Designing a nanobody against an adenosylmethionine decarboxylase

The target is adenosylmethionine decarboxylase from the DPANN group, possibly a single domain of it: MKVKKIHGKGNHLIVDAVDVNSKILDDKRFIKNFLKELPKVVEMHTLTRPKVIRATPKEYDTGGITGFVILSESNISIHTYPQEGKFYLDLFSCMEFNVDKAMSYIKEKFQLKNFKKSLLKRGNY

The starting nanobody, numbered sequentially rather than by an antibody scheme: QVQLVETGGGLVQAGGSLRLSCAASGNIDSIYRMGWFRQAPGKQRELVAAIYLGGSTNYADSVKGRFTISRDNTKGSVYLQMNSLKPEDTAVYYCAARAAISTGKHTDYWGRGTQVTVSS

A model of the two together, with the target as the first chain:
């Protein structure tokens, strides 16, 4: 067996983080750059530039950033809540990827101290 | 640890323009939201415009198309260009800033306010 390909069998990485710096969670440019770089870390090709918007633009006291990026066989979404110091991140892929490398990057970039990681296997029946 | 000083208020005729400026000093690197609020006599303070890191802005419906908020990212200064002013815009205008103080926590700073009076 010279090359083994795994199609339609992938991972869904879920990260729920708390106690995160409100400034970076409210920084649209930081979140966009994060969504540009995470695919490179896991060796995935982006199909579009990240879409990043302020989720509740009329509210000064609340609201945060919602971001999404489309990859060849994957996607990444993030929702931030700066006033609560938290975010929710999903990295779904139809192919396996280096979860440990993704987590190391996420932890470093957000300086995570308190988070919950979940990993779902997909396409295995 | 942050001080905000507003300038540019005054008396102007309806249809006129004013430009408000807010100079921030102190620990300005911690600031991540800035905005203008206003309070007319007998009314509650209301958001007029906000500006966020990364360039997003937010405007009250009553000022959309007439007011423009902008920020000098290097100095933490924020500006409010007010065009097509109406008597209903008469109020004390306050500069506000939100600053990060620790993980998941923030504090808000307010200026003393500047009076804007629009005569009919």
């Amino acid at each position: 067996m010279k090359v083994k390909k795994i199609h339609g069998k992938g991972n869904h990485l879920i990260v729920d983080a708390v106690d995160v710096n409100s400034k970076i969670l409210d920084d649209k440019r930081f979140i966009k750059n994060f969504l540009k770089e995470l695919p490179k870390v896991v060796e995935m090709h982006t199909l579009t530039r990240p879409k990043v918007i302020r989720a509740t633009p009329k509210e000064y006291d609340t609201g945060g950033i919602t971001g999404f990026v489309i990859l060849s066989e994957s996607n990444i979404s993030i929702h931030t809540y700066p006033q609560e110091g938290k975010f929710y991140l999903d990295l779904f892929s139809c192919m396996e990827f280096n979860v440990d490398k993704a987590m190391s990057y996420i932890k470093e970039k957000f300086q995570l101290k308190n988070f919950k990681k979940s990993l779902l296997k997909r396409g295995n029946y | 640890q942050v001080q905000l000083v507003e300038t540019g208020g005054g008396l102007v005729q309806a249809g006129g323009s004013l430009r408000l400026s807010c100079a921030a000093s102190g620990n300005i690197d911690s600031i991540y939201r800035m905005g203008w609020f206003r309070q007319a006599p007998g009314k509650q303070r209301e958001l007029v415009a906000a500006i966020y890191l990364g360039g997003s802005t937010n405007y009250a419906d009553s000022v959309k198309g007439r007011f423009t908020i902008s920020r000098d990212n290097t100095k933490g200064s924020v500006y409010l260009q007010m065009n097509s002013l109406k008597p209903e815009d008469t109020a004390v205008y306050y500069c506000a800033a939100r600053a990060a103080i620790s993980t998941g926590k923030h504090t808000d700073y307010w200026g003393r306010g500047t009076q804007v009076t629009v005569s009919s």

All structures here are modeled, and every effect on binding is a prediction drawn from them, not a measurement.

1. In the binder's CDR3, A100 only brushes target N21 and K23, while D108 lies near the like-charged target D61. What does A100P + D108T do to the starting design? The mutant ranks higher and becomes the parent sequence, the design to be built on and compared against. P100 makes no lasting contact, but T108 hydrogen-bonds to D61. Binder Y32 reaches target P82, and the backbones of binder R33 and G35 bond to target Y60, while binder Y52 loses its bond to target E59 and binder N58 lets go of target K58. Trading charge repulsion for a hydrogen bond probably helps, though proline may also stiffen the loop, and the two effects cannot be separated.

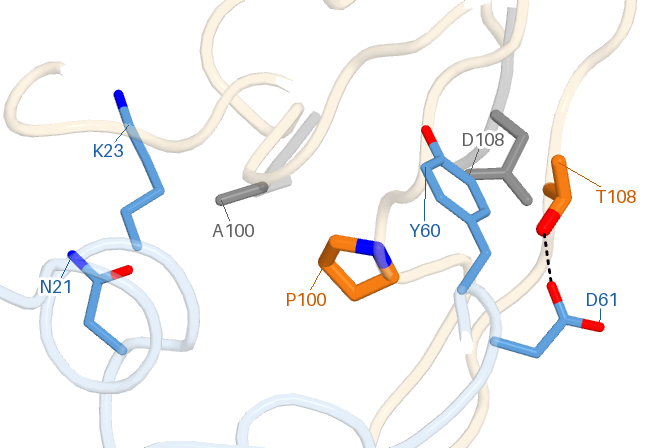
A100P + D108T near target N21, K23, Y60 and D61, with old side chains in gray, new ones in orange and target residues in blue. The close-ups each come from a single predicted structure, whose polar contacts are dashed; the text follows the consensus of the predictions, so the two can differ.

2. Binder Y52, in CDR2, rests against target R54, and A96, in CDR3, touches target Y60 and bonds to it through the backbone. How does Y52S + A96V fare? It is far inferior by the score, and the parent sequence stays. S52 touches target D26 and bonds to its backbone, but leaves R54. V96 still meets Y60, yet the backbone bonds from binder positions 96 and 35 are gone, although binder R98 gains one. Either losing the ring beside R54 or crowding Y60 with a branched side chain could be responsible.

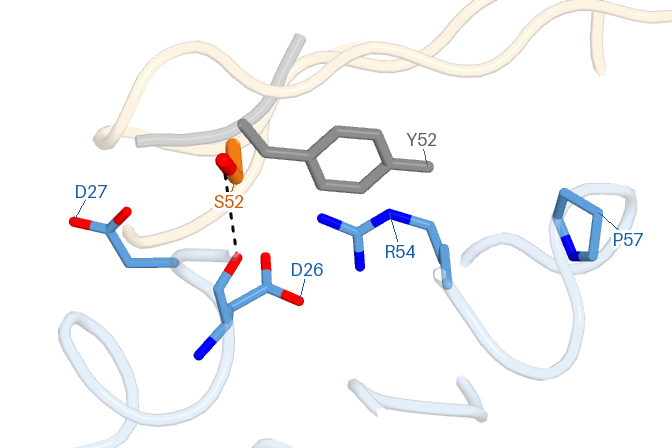
Y52S with target D26, D27, R54 and P57.

3. Next to Y52 and its contact with target R54, binder L53 lies against target K23 and D27. What follows from Y52F + L53N? The mutant ranks about level with the parent sequence and is not adopted. F52 keeps R54 and adds target D26, while N53 touches K23 and bonds to its backbone but loses D27. The tyrosine hydroxyl appears dispensable when a ring remains, although the replacements might be offsetting each other.

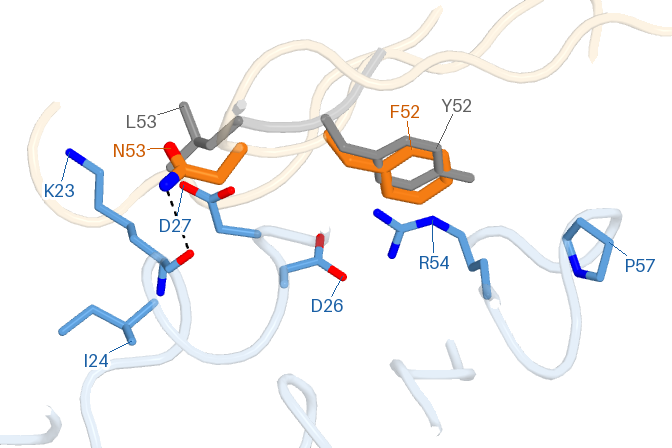
Y52F + L53N among target K23, D26, D27 and R54.

4. In CDR3, binder H106 touches target Q83 and hydrogen-bonds to its backbone. Does H106T help or hurt? The predicted effect is positive, and this mutant becomes the parent sequence. T106 makes the same kinds of contact with Q83, so the contacts do not explain the gain. Perhaps the smaller side chain supplies the bond with an easier fit.

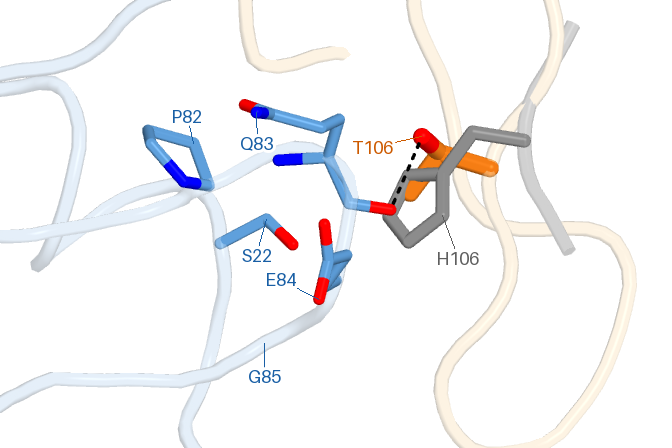
H106T beside target P82, Q83 and E84.

5. Binder L53 still sits against target K23 and D27. What happens with L53S alone? The mutant is superior by the score and is carried forward. S53 touches K23, D27 and now target D26 as well. Nearby, binder Y52 also reaches D26, and binder S56 hydrogen-bonds to target R54. A small polar residue plausibly suits this charged patch better than a greasy leucine and lets CDR2 settle closer.

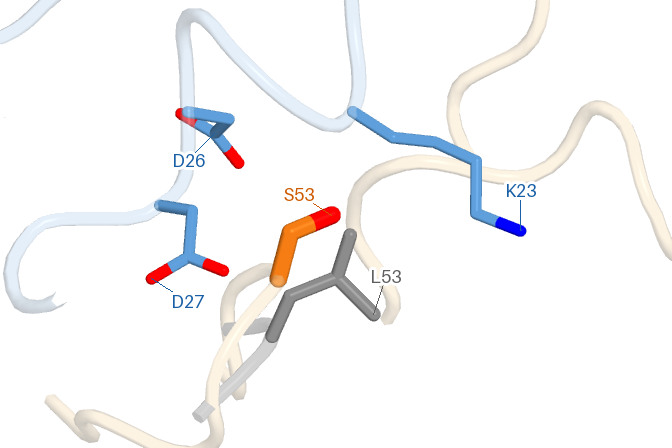
L53S with target K23, D26 and D27.

6. Binder R33, in CDR1, forms a salt bridge with target D26 and hydrogen-bonds to the backbone of target Y60, T62 and G63. It also lies against Y60 and bonds to it through its own backbone, though it sits near the positive target R54. What is the effect of R33L? The mutant ranks much lower and is dropped. The model can no longer place the binder reliably. Leucine has neither the charge nor the side-chain hydrogen-bond donors of arginine, and losing that network likely outweighs any relief from repulsion by R54.

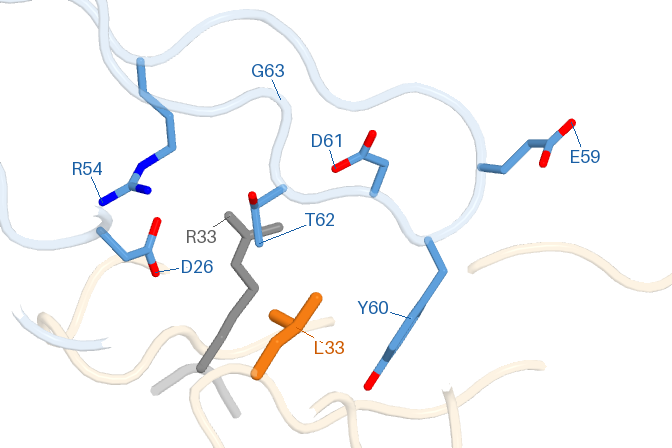
R33L amid target D26, R54, Y60, T62 and G63.

7. Binder R33 links target D26 to the loop around Y60, and binder S53 touches target K23, D26 and D27. Where does R33S + S53I land? Far below the parent sequence, which is retained. No dependable binding arrangement emerges. Serine is polar but presumably too short to span arginine's partners, and isoleucine returns a hydrophobic group to a charged patch. Since replacing R33 alone was already very costly, this says little about I53 itself.

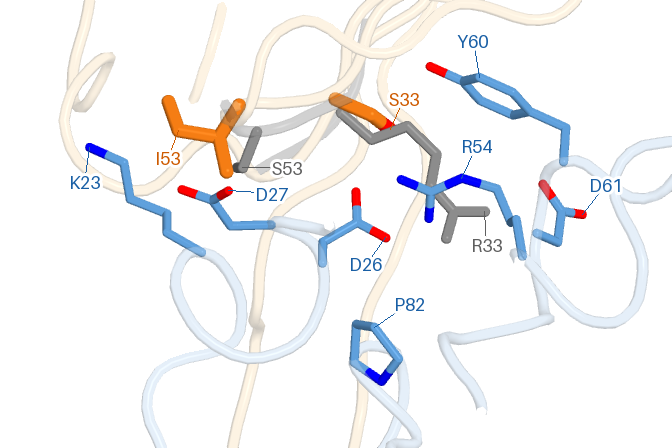
R33S + S53I laid onto the parent's pose, with target K23, D26, D27 and Y60.

8. Two binder glycines make only glancing contact: G54 in CDR2 with target D27 and R29, and G104 in CDR3 with target Q83 and E84. What comes of G54K + G104Y? The predicted effect is strongly negative, and neither replacement is kept. The binder's position becomes uncertain, so there are no new contacts to interpret. Glycine fits tight spaces and permits unusual backbone turns, and either loop may depend on that.

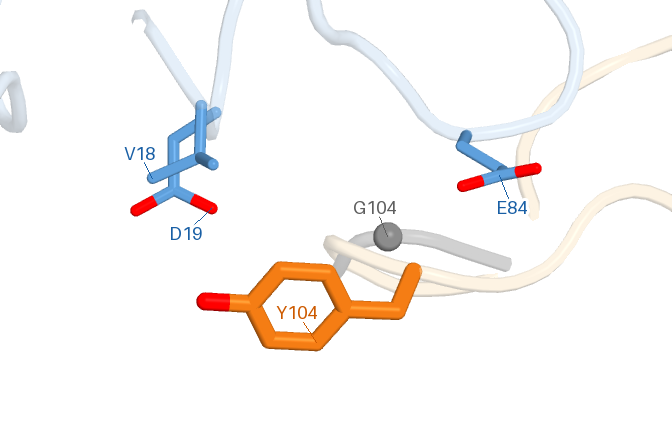
G104Y laid onto the parent's pose, near target V18, D19 and E84.

9. In CDR3, binder T103 grazes target D19, while T108 touches target Y60 and hydrogen-bonds to D61. How does T103Y + T108L compare? It is markedly inferior by the score and is set aside. Y103 now leans on D19 and L108 on D61, but leucine cannot make threonine's hydrogen bond. Binder R33 also loses part of its hold on Y60 and its bond to target T62. A nonpolar group beside the D61 carboxylate is a plausible cause, though Y103 may share the blame.

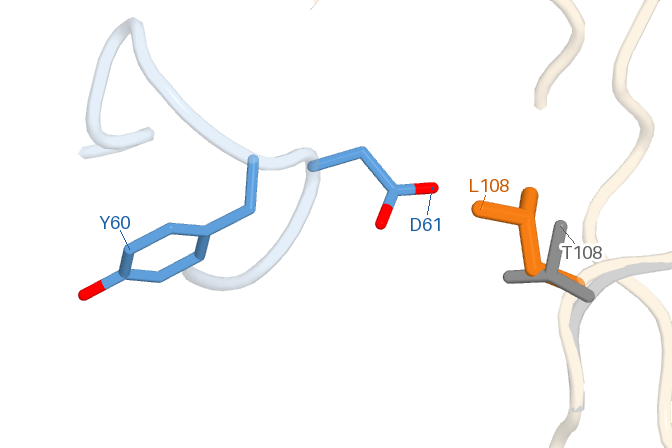
T108L beside target Y60 and D61.

10. Binder S30, in CDR1, has only slight contact with target K23. What does S30K bring? The mutant ranks far lower, leaving the parent sequence unchanged. The model finds no convincing placement for it. A long, positive side chain near K23 could be repelled, or could disturb the loop that carries binder Y32 and R33.

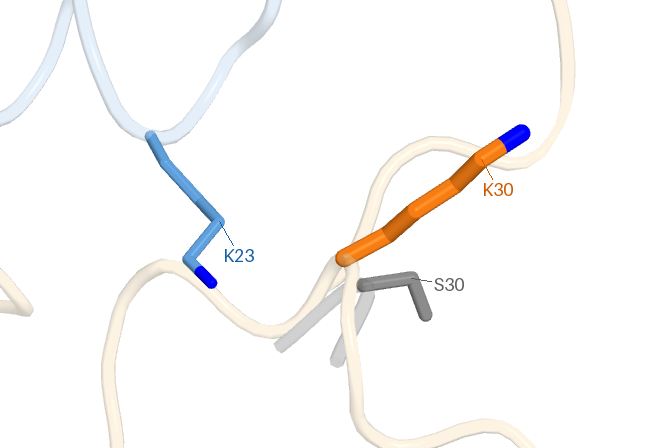
S30K laid onto the parent's pose, with target K23.

11. Binder A97, at the base of CDR3, is at the edge of contact with target Y60. Which way does A97K move the design? The predicted effect is heavily negative, so alanine stays. The complex is too uncertain to show what lysine touches. With its neighbors A96 and R98 both engaging Y60, this position may have little room for a long, charged side chain.

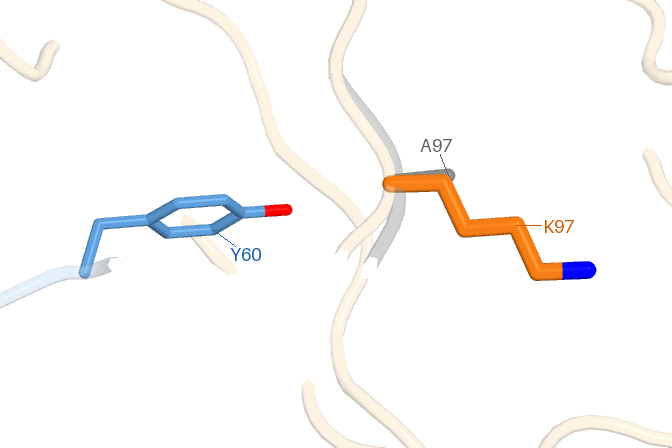
A97K laid onto the parent's pose, next to target Y60.

12. Binder R33 pairs with target D26, and binder R98 lies against target Y60 and D61, holding D61 by a salt bridge and a bond to its backbone. What is the result of R33Y + R98H? The mutant is greatly inferior by the score and goes no further. Its docking cannot be trusted. Tyrosine and a mostly neutral histidine are unlikely to preserve either salt bridge. Every replacement of R33 has fared this way, so the cost of losing R98 alone remains unknown.

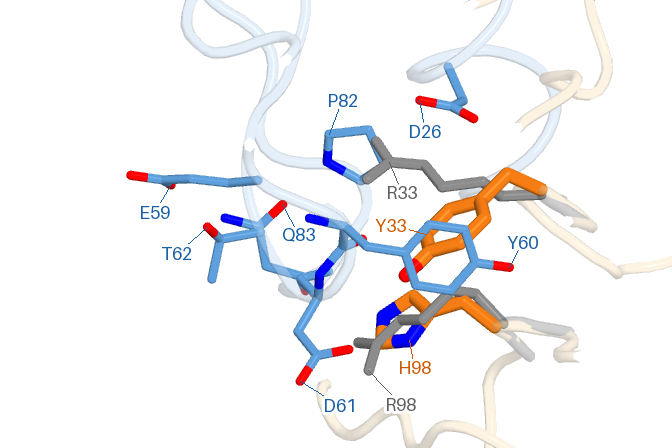
R33Y + R98H laid onto the parent's pose, with target D26, Y60, D61 and T62.

13. Binder I31, in CDR1, skims target K23, and binder G54 skims target D27 and R29. How does I31L + G54I rank? Much lower, and the parent sequence stands. Again the model settles on no reliable complex. Both mutants that give position 54 a bulky side chain fare badly, suggesting a need for glycine, but each carries a second replacement, and even the modest I31L could reshape CDR1.

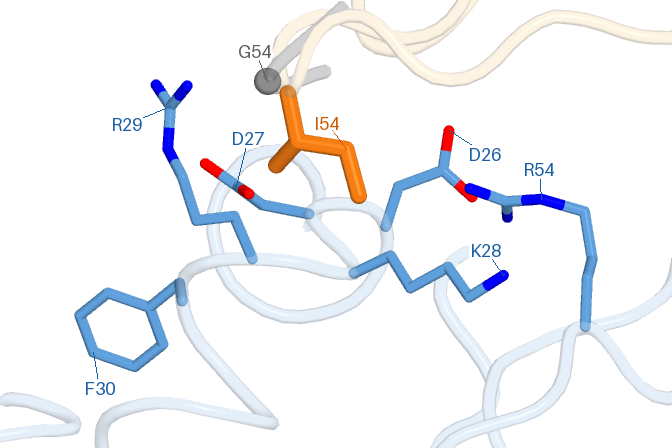
G54I laid onto the parent's pose, near target D27, K28 and R29.

14. Binder G35, at the end of CDR1, hydrogen-bonds to target Y60 through its backbone. What does G35F change? The predicted effect is large and negative, and glycine is retained. F35 makes no consistent contact with the target, and binder R33 loses its hydrogen bonds and close contact with Y60. The new ring probably fills space that Y60 needs.

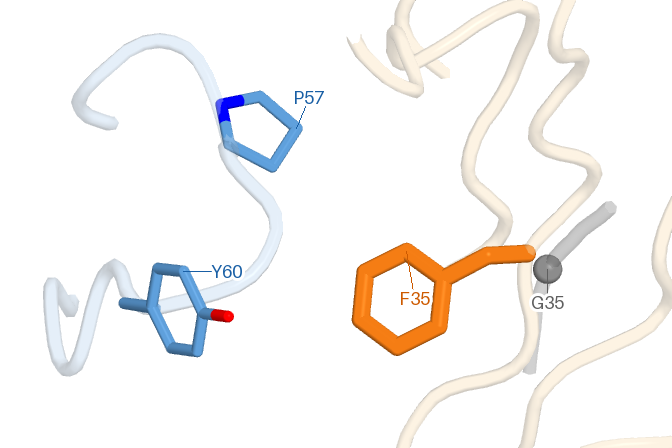
G35F with target P57 and Y60.

15. Binder Y32, in CDR1, spreads across target S22, K23, D26 and P82. How does Y32Q turn out? It ranks far below the parent sequence and is not kept. The model gives no dependable position for the binder. Flexible glutamine likely cannot reproduce the broad, flat surface with which the ring meets both the target's helix and the P82 loop.

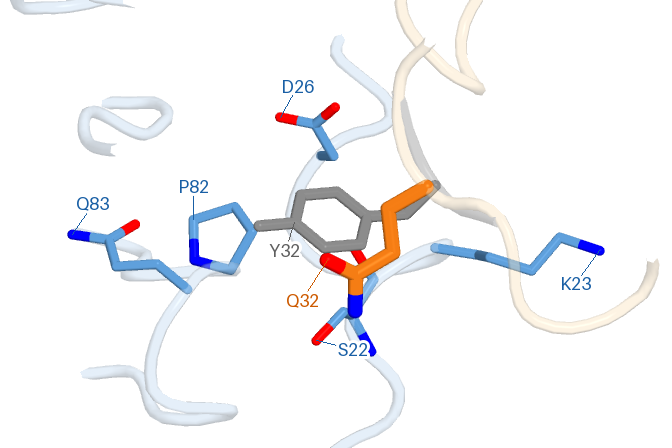
Y32Q laid onto the parent's pose, with target S22, K23, D26 and P82.

The best design overall is mutant 5, carrying L53S + A100P + H106T + D108T. It ranks far higher than the starting design, and its interface is predicted with confidence.

Its sequence: QVQLVETGGGLVQAGGSLRLSCAASGNIDSIYRMGWFRQAPGKQRELVAAIYSGGSTNYADSVKGRFTISRDNTKGSVYLQMNSLKPEDTAVYYCAARAPISTGKTTTYWGRGTQVTVSS

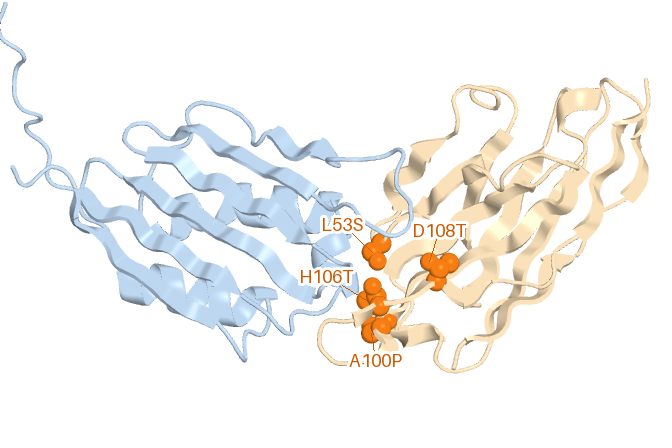
The whole final complex, with the target in pale blue, the binder in pale orange and side chains that differ from the start as orange spheres.

The predictions favor a binder that surrounds target Y60 while leaving it room. Binder F37, L47 and A50 lie against this tyrosine, and small G35 and A96 offer it backbone hydrogen bonds. Arginine at binder position 33 appears central, joining target D26 to the Y60 loop, while R98 and a neutral, hydrogen-bonding T108 engage target D61.

Around that core, the models prefer an aromatic ring at binder position 32 against the target's helix and P82, and probably another at 52 against target R54. They favor small polar side chains at 53, facing target K23, D26 and D27, and at 106, facing target Q83.

The predictions argue against replacing R33, enlarging G35, or putting lysine at 30 or 97. Less certainly, because the replacements came in pairs, they disfavor acidic or greasy residues at 108 and bulk at 54 or 104. A binder position with little target contact is not necessarily free space.